Redesigning a nanobody against a cyclic nucleotide-binding protein

The target is a cyclic nucleotide-binding domain-containing protein from Leptothrix ochracea.

Target sequence: MSAMNYENLMHVVQSLNTEDAFRIRIDHFQWRTLANYISPQDFRAGDHLILEGDRDRTVYFLEQGSVQLYPGVSNPGGRVMVLRPGAVLGEIGLFRDGPQVVNAEAMTPVVAWALRLPRFEEMVLRAPALAVEVMRAAGGVVVARARASLHRQGSSGPSMTVY

Starting nanobody: QVQLQESGGGLVQPGGSLRLSCAASGRIRSDDFISWFRQAPGKEREFVAVADGRINRTFYADSVQGRFTVSRDDAKNTVYLQMNSLKPEDTAVYYCAIYRPTSPIGADVYWGQGTQVTVSA

A model of the two together, with the target as the first chain:
């Protein structure tokens, strides 16, 4: 049942062309396999997918809606990152244990697919080639967002500092 | 560089109505996200409503669904929040915000100064 529902997610992931896109190159069989490890979750506008300080290492794949990323207790204004369908968030959780460094807040109703860390660990055991490709694609997102953070110099003092 | 100023707040009895205005100092663009938030004393700022200009849709927090309506008048560079059937739980400072896309993955966020709404029985 969940395998049939993933097709819109696959479409938006493959269609997103931003610098921080999750560039996973897998065939349709591997997508079906990936779908067994992820679960759709609904968020209402204003809900947080990620709270700064939490140690939850869940990765989310955005199917519908928009999500803002910002540090601190609440959005302070200034420049923020806004994620569109196809984007991934929480990707750093695949690479390190530690508190979340940003908030991820739904700007609209959101459908996102959760890859919880225990499920990813099962993927490493049962489908290692897929797990490697997931990590490679997530690493690309990490690098793109780190570059964007470094290149925010020269703007008039944005309040957001870290992704 | 958009400056935002809310107005129209005040004291109202339960069941009453208010219409908040948010005047922008510059043009409101068709692809702007326009949001209303509120903050009660001692609480975090919470989402109330959003107008997503990219898809021309509006969305509301469950607590206000059916009672509040967002609208915009681009000719006047003004956003409105119509608040009906007000409850004491709606008491808060109300803020408007504009999220203006600047790149495929970035936006500038502009906040208003806030206007007080008090609903007292």

All structures and changes in binding described here are predictions, not measurements.

The first mutant, Phe33Ile + Asp52Lys (numbered sequentially along the chain), is predicted to reduce binding greatly relative to the starting design. Originally, Phe33 in the binder's CDR1 loop rests against the target's Ser66 and Met107, and Asp52 in CDR2 touches target Thr108. The mutant cannot be placed reliably on the target, so the lost ring, the reversed charge or both could be responsible.

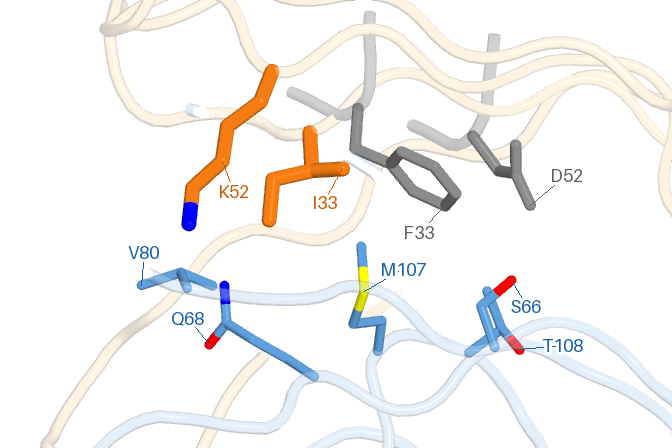
Phe33Ile + Asp52Lys, with old side chains gray, new ones orange, and target Ser66, Gln68, Val80, Met107 and Thr108 blue. Here and below, any dashes link polar atoms that lie close in one sampled model; only those that persist from model to model count as bonds in the text.

Carrying Phe59Tyr, the modelled complex appears more stable than the starting one, and this mutant becomes the best design so far. Both rings lie against target Thr108 and Pro109, and the added hydroxyl has no evident partner. Elsewhere, binder Pro104 gains contact with target Thr18 while binder Asp52 leaves Thr108, but neither shift clearly explains the gain.

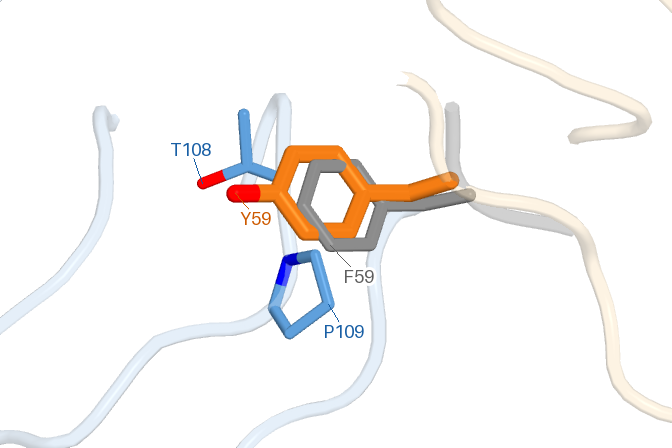
Phe59Tyr beside target Thr108 and Pro109.

The Gly106Glu replacement enhances predicted affinity and is carried forward. Glycine at this CDR3 position only grazes the target strand from Val80 to Val82. Glutamate reaches further, lying against target Arg79 and forming a salt bridge with Arg152 in a target helix. A negative charge between these arginines probably accounts for the improvement, which comes despite loss of the binder's Pro104 contact.

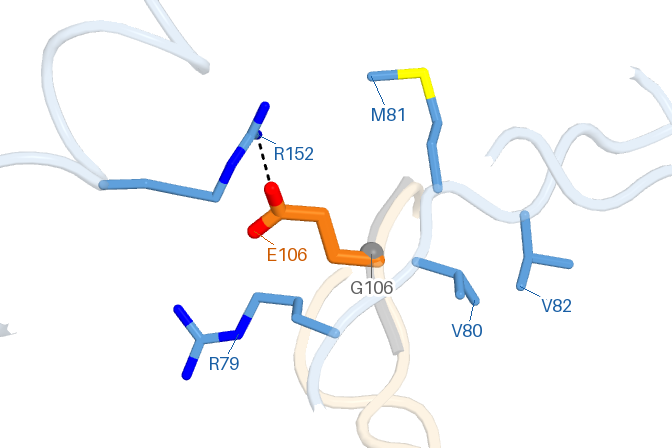
Gly106Glu with target Arg79, Val80, Met81, Val82 and Arg152.

Introducing Asp108Glu + Val109Thr into CDR3 sharply lowers predicted affinity. Glu108 keeps the salt bridge to target Arg79, while Thr109 keeps the contact with target Val80 and the backbone pairing with Gly78, even adding a hydrogen bond there. However, binder Glu106 no longer lies against Arg79, and binder Tyr99 loses a hydrogen bond to target Asn75. The longer acid may disturb the fit around Arg79, or polar threonine may suit Val80 poorly.

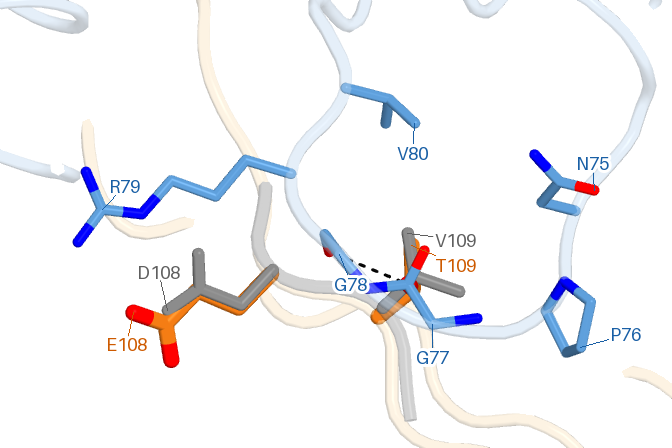
Asp108Glu + Val109Thr along target residues Asn75 to Val80.

The predicted effect of Tyr59Met + Val109Tyr, relative to the best design so far, is a large loss of binding. One replacement removes the ring beside target Thr108 and Pro109, and the other puts a bulky ring where valine meets target Val80. Either could spoil the fit, but no dependable arrangement of the complex emerges to show how.

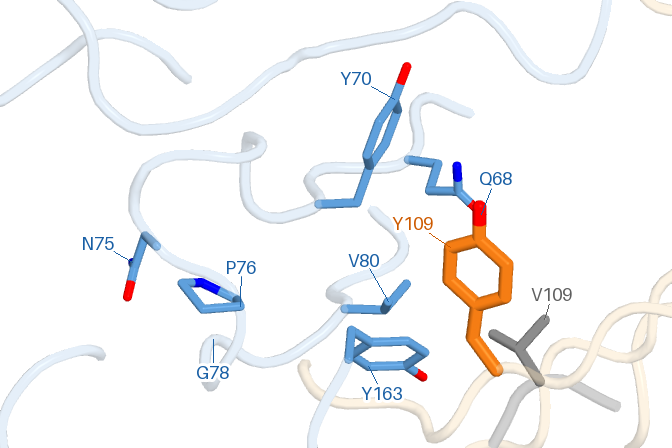
Val109Tyr with target residues including Gln68, Tyr70, Asn75, Gly78 and Val80.

With Asp108Phe, the modelled complex appears about as stable as the best design so far, which stays unchanged. The salt bridge to target Arg79 gives way to a ring lying against Gly78 and Arg79, so packing may compensate for the lost charge pair. The bond from binder Tyr99 to target Asn75 disappears here too, suggesting that it matters little.

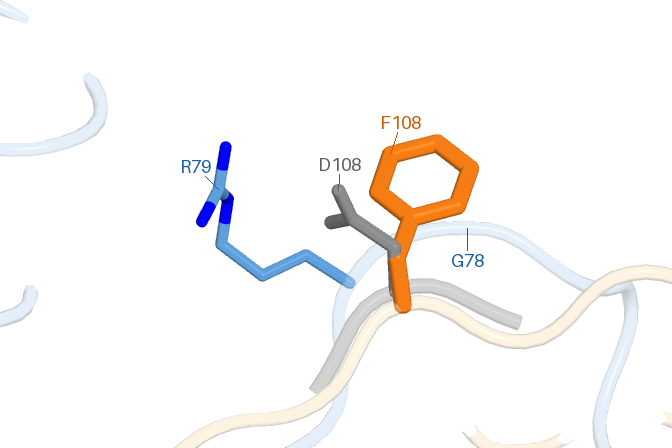
Asp108Phe beside target Gly78 and Arg79.

The Pro104Val replacement reduces predicted affinity. This CDR3 proline only brushes target Thr18, Val82 and Arg84, whereas valine sits firmly against Thr18, so the contacts do not explain the loss. Proline restricts backbone motion and may help hold the loop in its binding shape.

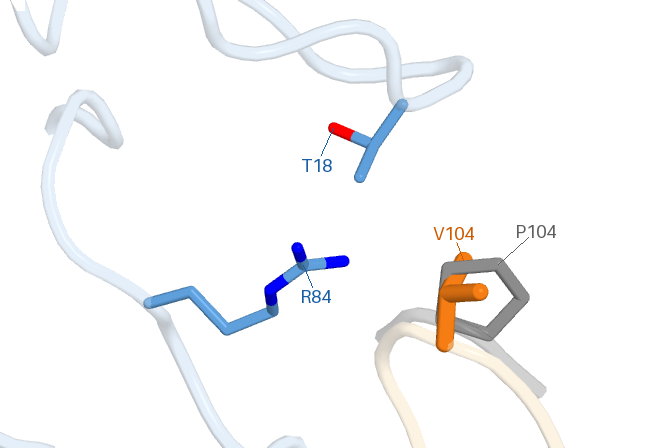
Pro104Val near target Thr18 and Arg84.

Introducing Phe33Ile + Ala107Leu lowers the binder's predicted affinity substantially. Leu107 retains the backbone hydrogen bond to target Val80 and adds side-chain contacts with Val80, Val82 and Met107. Ile33 reaches target Met107 but loses Ser66. Binder Val50 also parts from target Thr108, and binder Ile105 from target Asp20. The new hydrophobic contacts may come at the expense of the wider fit, though neither replacement can be singled out.

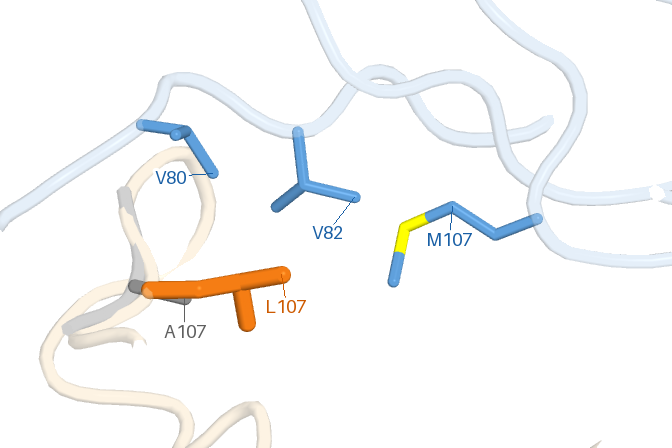
Ala107Leu with target Val80, Val82 and Met107.

The Ala107Tyr mutant is expected to bind less well than the best design so far. Its backbone still bonds to target Val80, and its ring adds contact with target Val82, so no lost interaction accounts for the result. As may also be true of leucine, a large side chain could strain the close pairing of the two backbones.

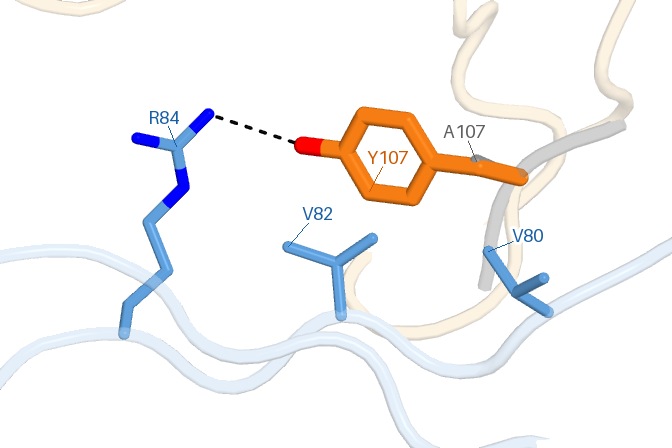
Ala107Tyr with target Val80, Val82 and Arg84.

Carrying Arg54Ser, the complex is predicted to be about as stable as before, and the replacement is not kept. In CDR2, Arg54 hydrogen-bonds to target Ser66 but lies against the similarly charged target Arg84. Serine bonds to Arg84 instead. Relief from repulsion may roughly offset the contacts given up.

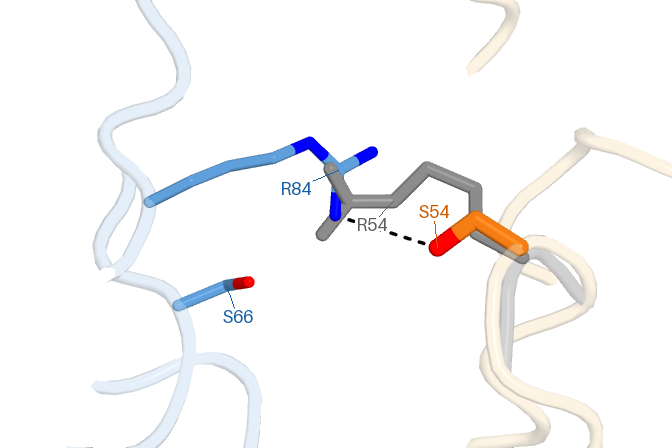
Arg54Ser near target Ser66 and Arg84.

The Asn56Gly + Thr102Val pair enhances predicted affinity, giving a new best design so far. Position 56 in CDR2 makes no lasting target contact with either residue. In CDR3, Val102 settles against target Arg79, where threonine had no steady partner, while binder Tyr99 again loses its bond to target Asn75. Valine plausibly suits the hydrocarbon part of the arginine, but glycine could also help by changing the shape of CDR2, so the credit belongs to the pair.

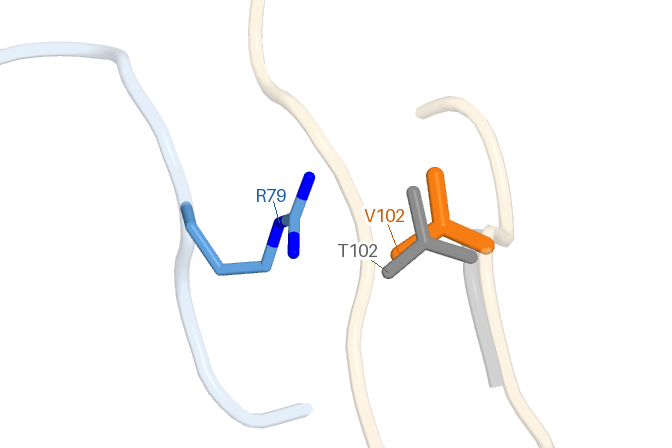
Thr102Val beside target Arg79.

Introducing the reversion Tyr59Phe leaves predicted affinity about the same, so tyrosine stays. Either ring contacts target Thr108 and Pro109. The hydroxyl's earlier advantage is not reproduced, which suggests that it is modest or depends on the rest of the sequence.

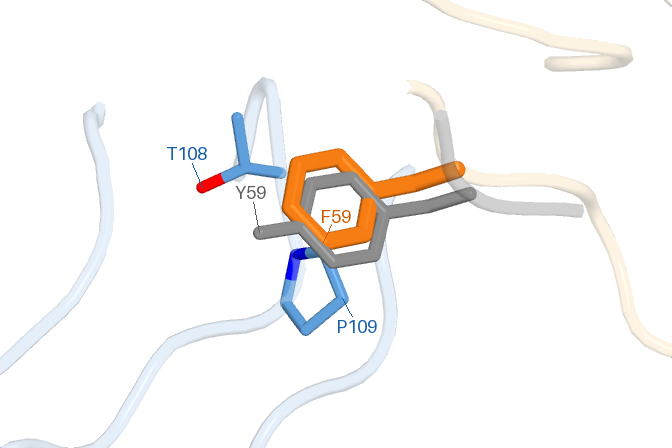
Tyr59Phe beside target Thr108 and Pro109.

Relative to the best design so far, Ile34Val is predicted to weaken binding. Neither side chain at this CDR1 position touches the target consistently, yet binder Val50 loses contact with target Thr108. The effect is probably indirect, with the smaller residue altering the packing that supports the binding surface.

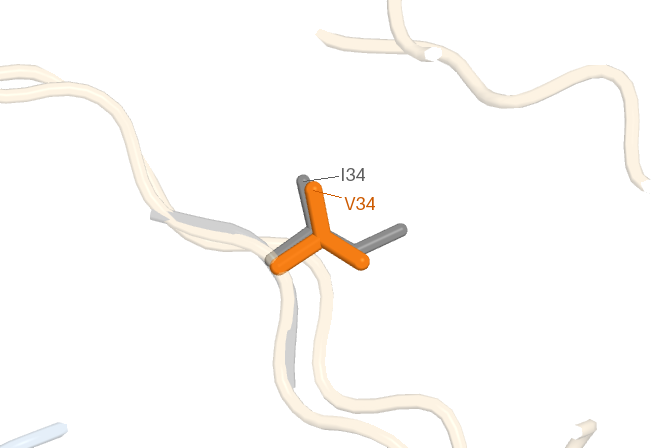
Ile34Val, with no target residue close enough to be drawn.

With Arg29Leu + Arg54Ala, the modelled complex appears less stable than the best design so far. Binder position 29 has no steady target contact before or after. Ala54 removes the positive charge near target Arg84 but, unlike serine, offers no hydrogen bond. The contacts leave the loss unexplained, and either replacement could contribute.

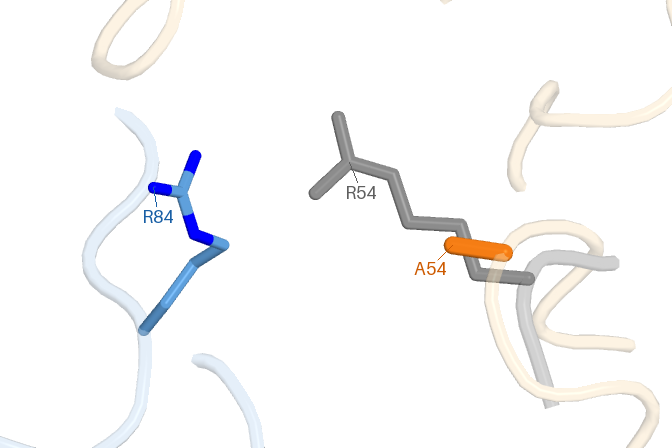
Arg54Ala near target Arg84.

The Phe33Gln + Asp108Asn pair greatly reduces predicted affinity. Gln33 touches target Met107 but not Ser66, Asn108 trades the salt bridge with target Arg79 for a hydrogen bond, and binder Val50 loses target Thr108. Since Asp108Phe removed the same charge at no clear cost, the missing ring at position 33 is the likelier cause, although this mutant does not isolate it.

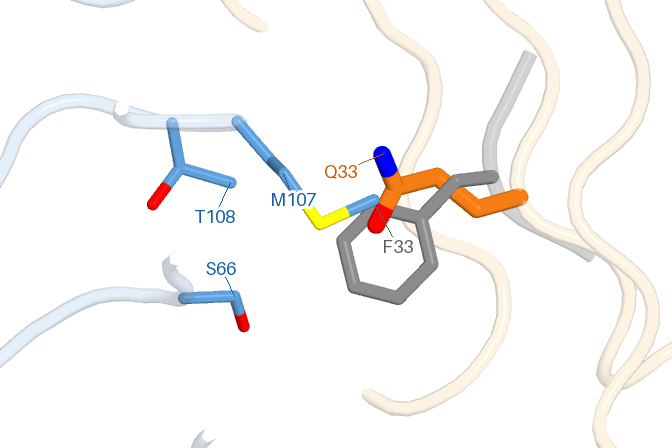
Phe33Gln with target Ser66, Met107 and Thr108.

The best design overall carries Asn56Gly + Phe59Tyr + Thr102Val + Gly106Glu. It is predicted to bind far better than the starting nanobody, and its interface is modelled with confidence.

Final sequence: QVQLQESGGGLVQPGGSLRLSCAASGRIRSDDFISWFRQAPGKEREFVAVADGRIGRTYYADSVQGRFTVSRDDAKNTVYLQMNSLKPEDTAVYYCAIYRPVSPIEADVYWGQGTQVTVSA

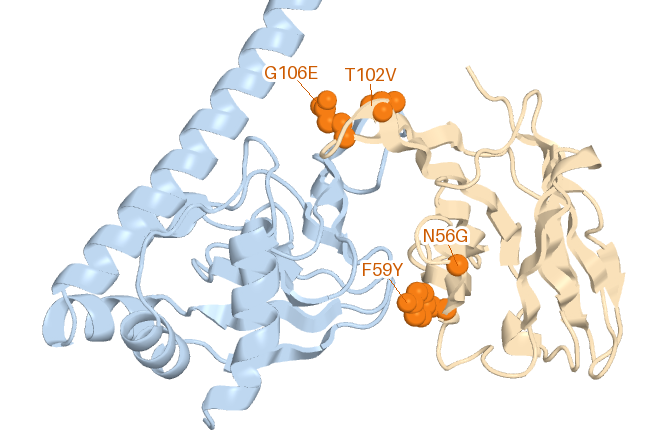
The final complex, with the target pale blue, the binder pale orange and side chains that differ from the start as orange spheres.

Against this target, the predictions favor a CDR3 whose backbone at Ile105, Ala107 and Val109 pairs with target Val82, Val80 and Gly78. Around that pairing, they favor a small side chain at binder position 107, proline at 104 and glutamate at 106 to meet target Arg79 and Arg152. Binder Val102, favored together with Gly56, also lies against Arg79, which position 108 can engage about equally well with aspartate or phenylalanine.

Beyond CDR3, the favored design has aromatic rings at position 33, against target Ser66 and Met107, and at 59, against target Thr108 and Pro109. Position 54 accepts arginine or serine. Contacts left untested include binder Tyr99 with target Gln68 and Met107, binder Phe47 with target Ala45 and Gly46, and salt bridges from framework Arg45 and Asp62 to target Glu105 and Arg44.

The predictions argue against enlarging the binder's Ala107 or putting valine in place of Pro104 or Ile34. They also disfavor removing either aromatic ring or making Val109 polar or bulky, though that evidence comes only from double replacements. Added contacts alone do not ensure better predicted binding, and seem most useful where they leave the existing fit intact.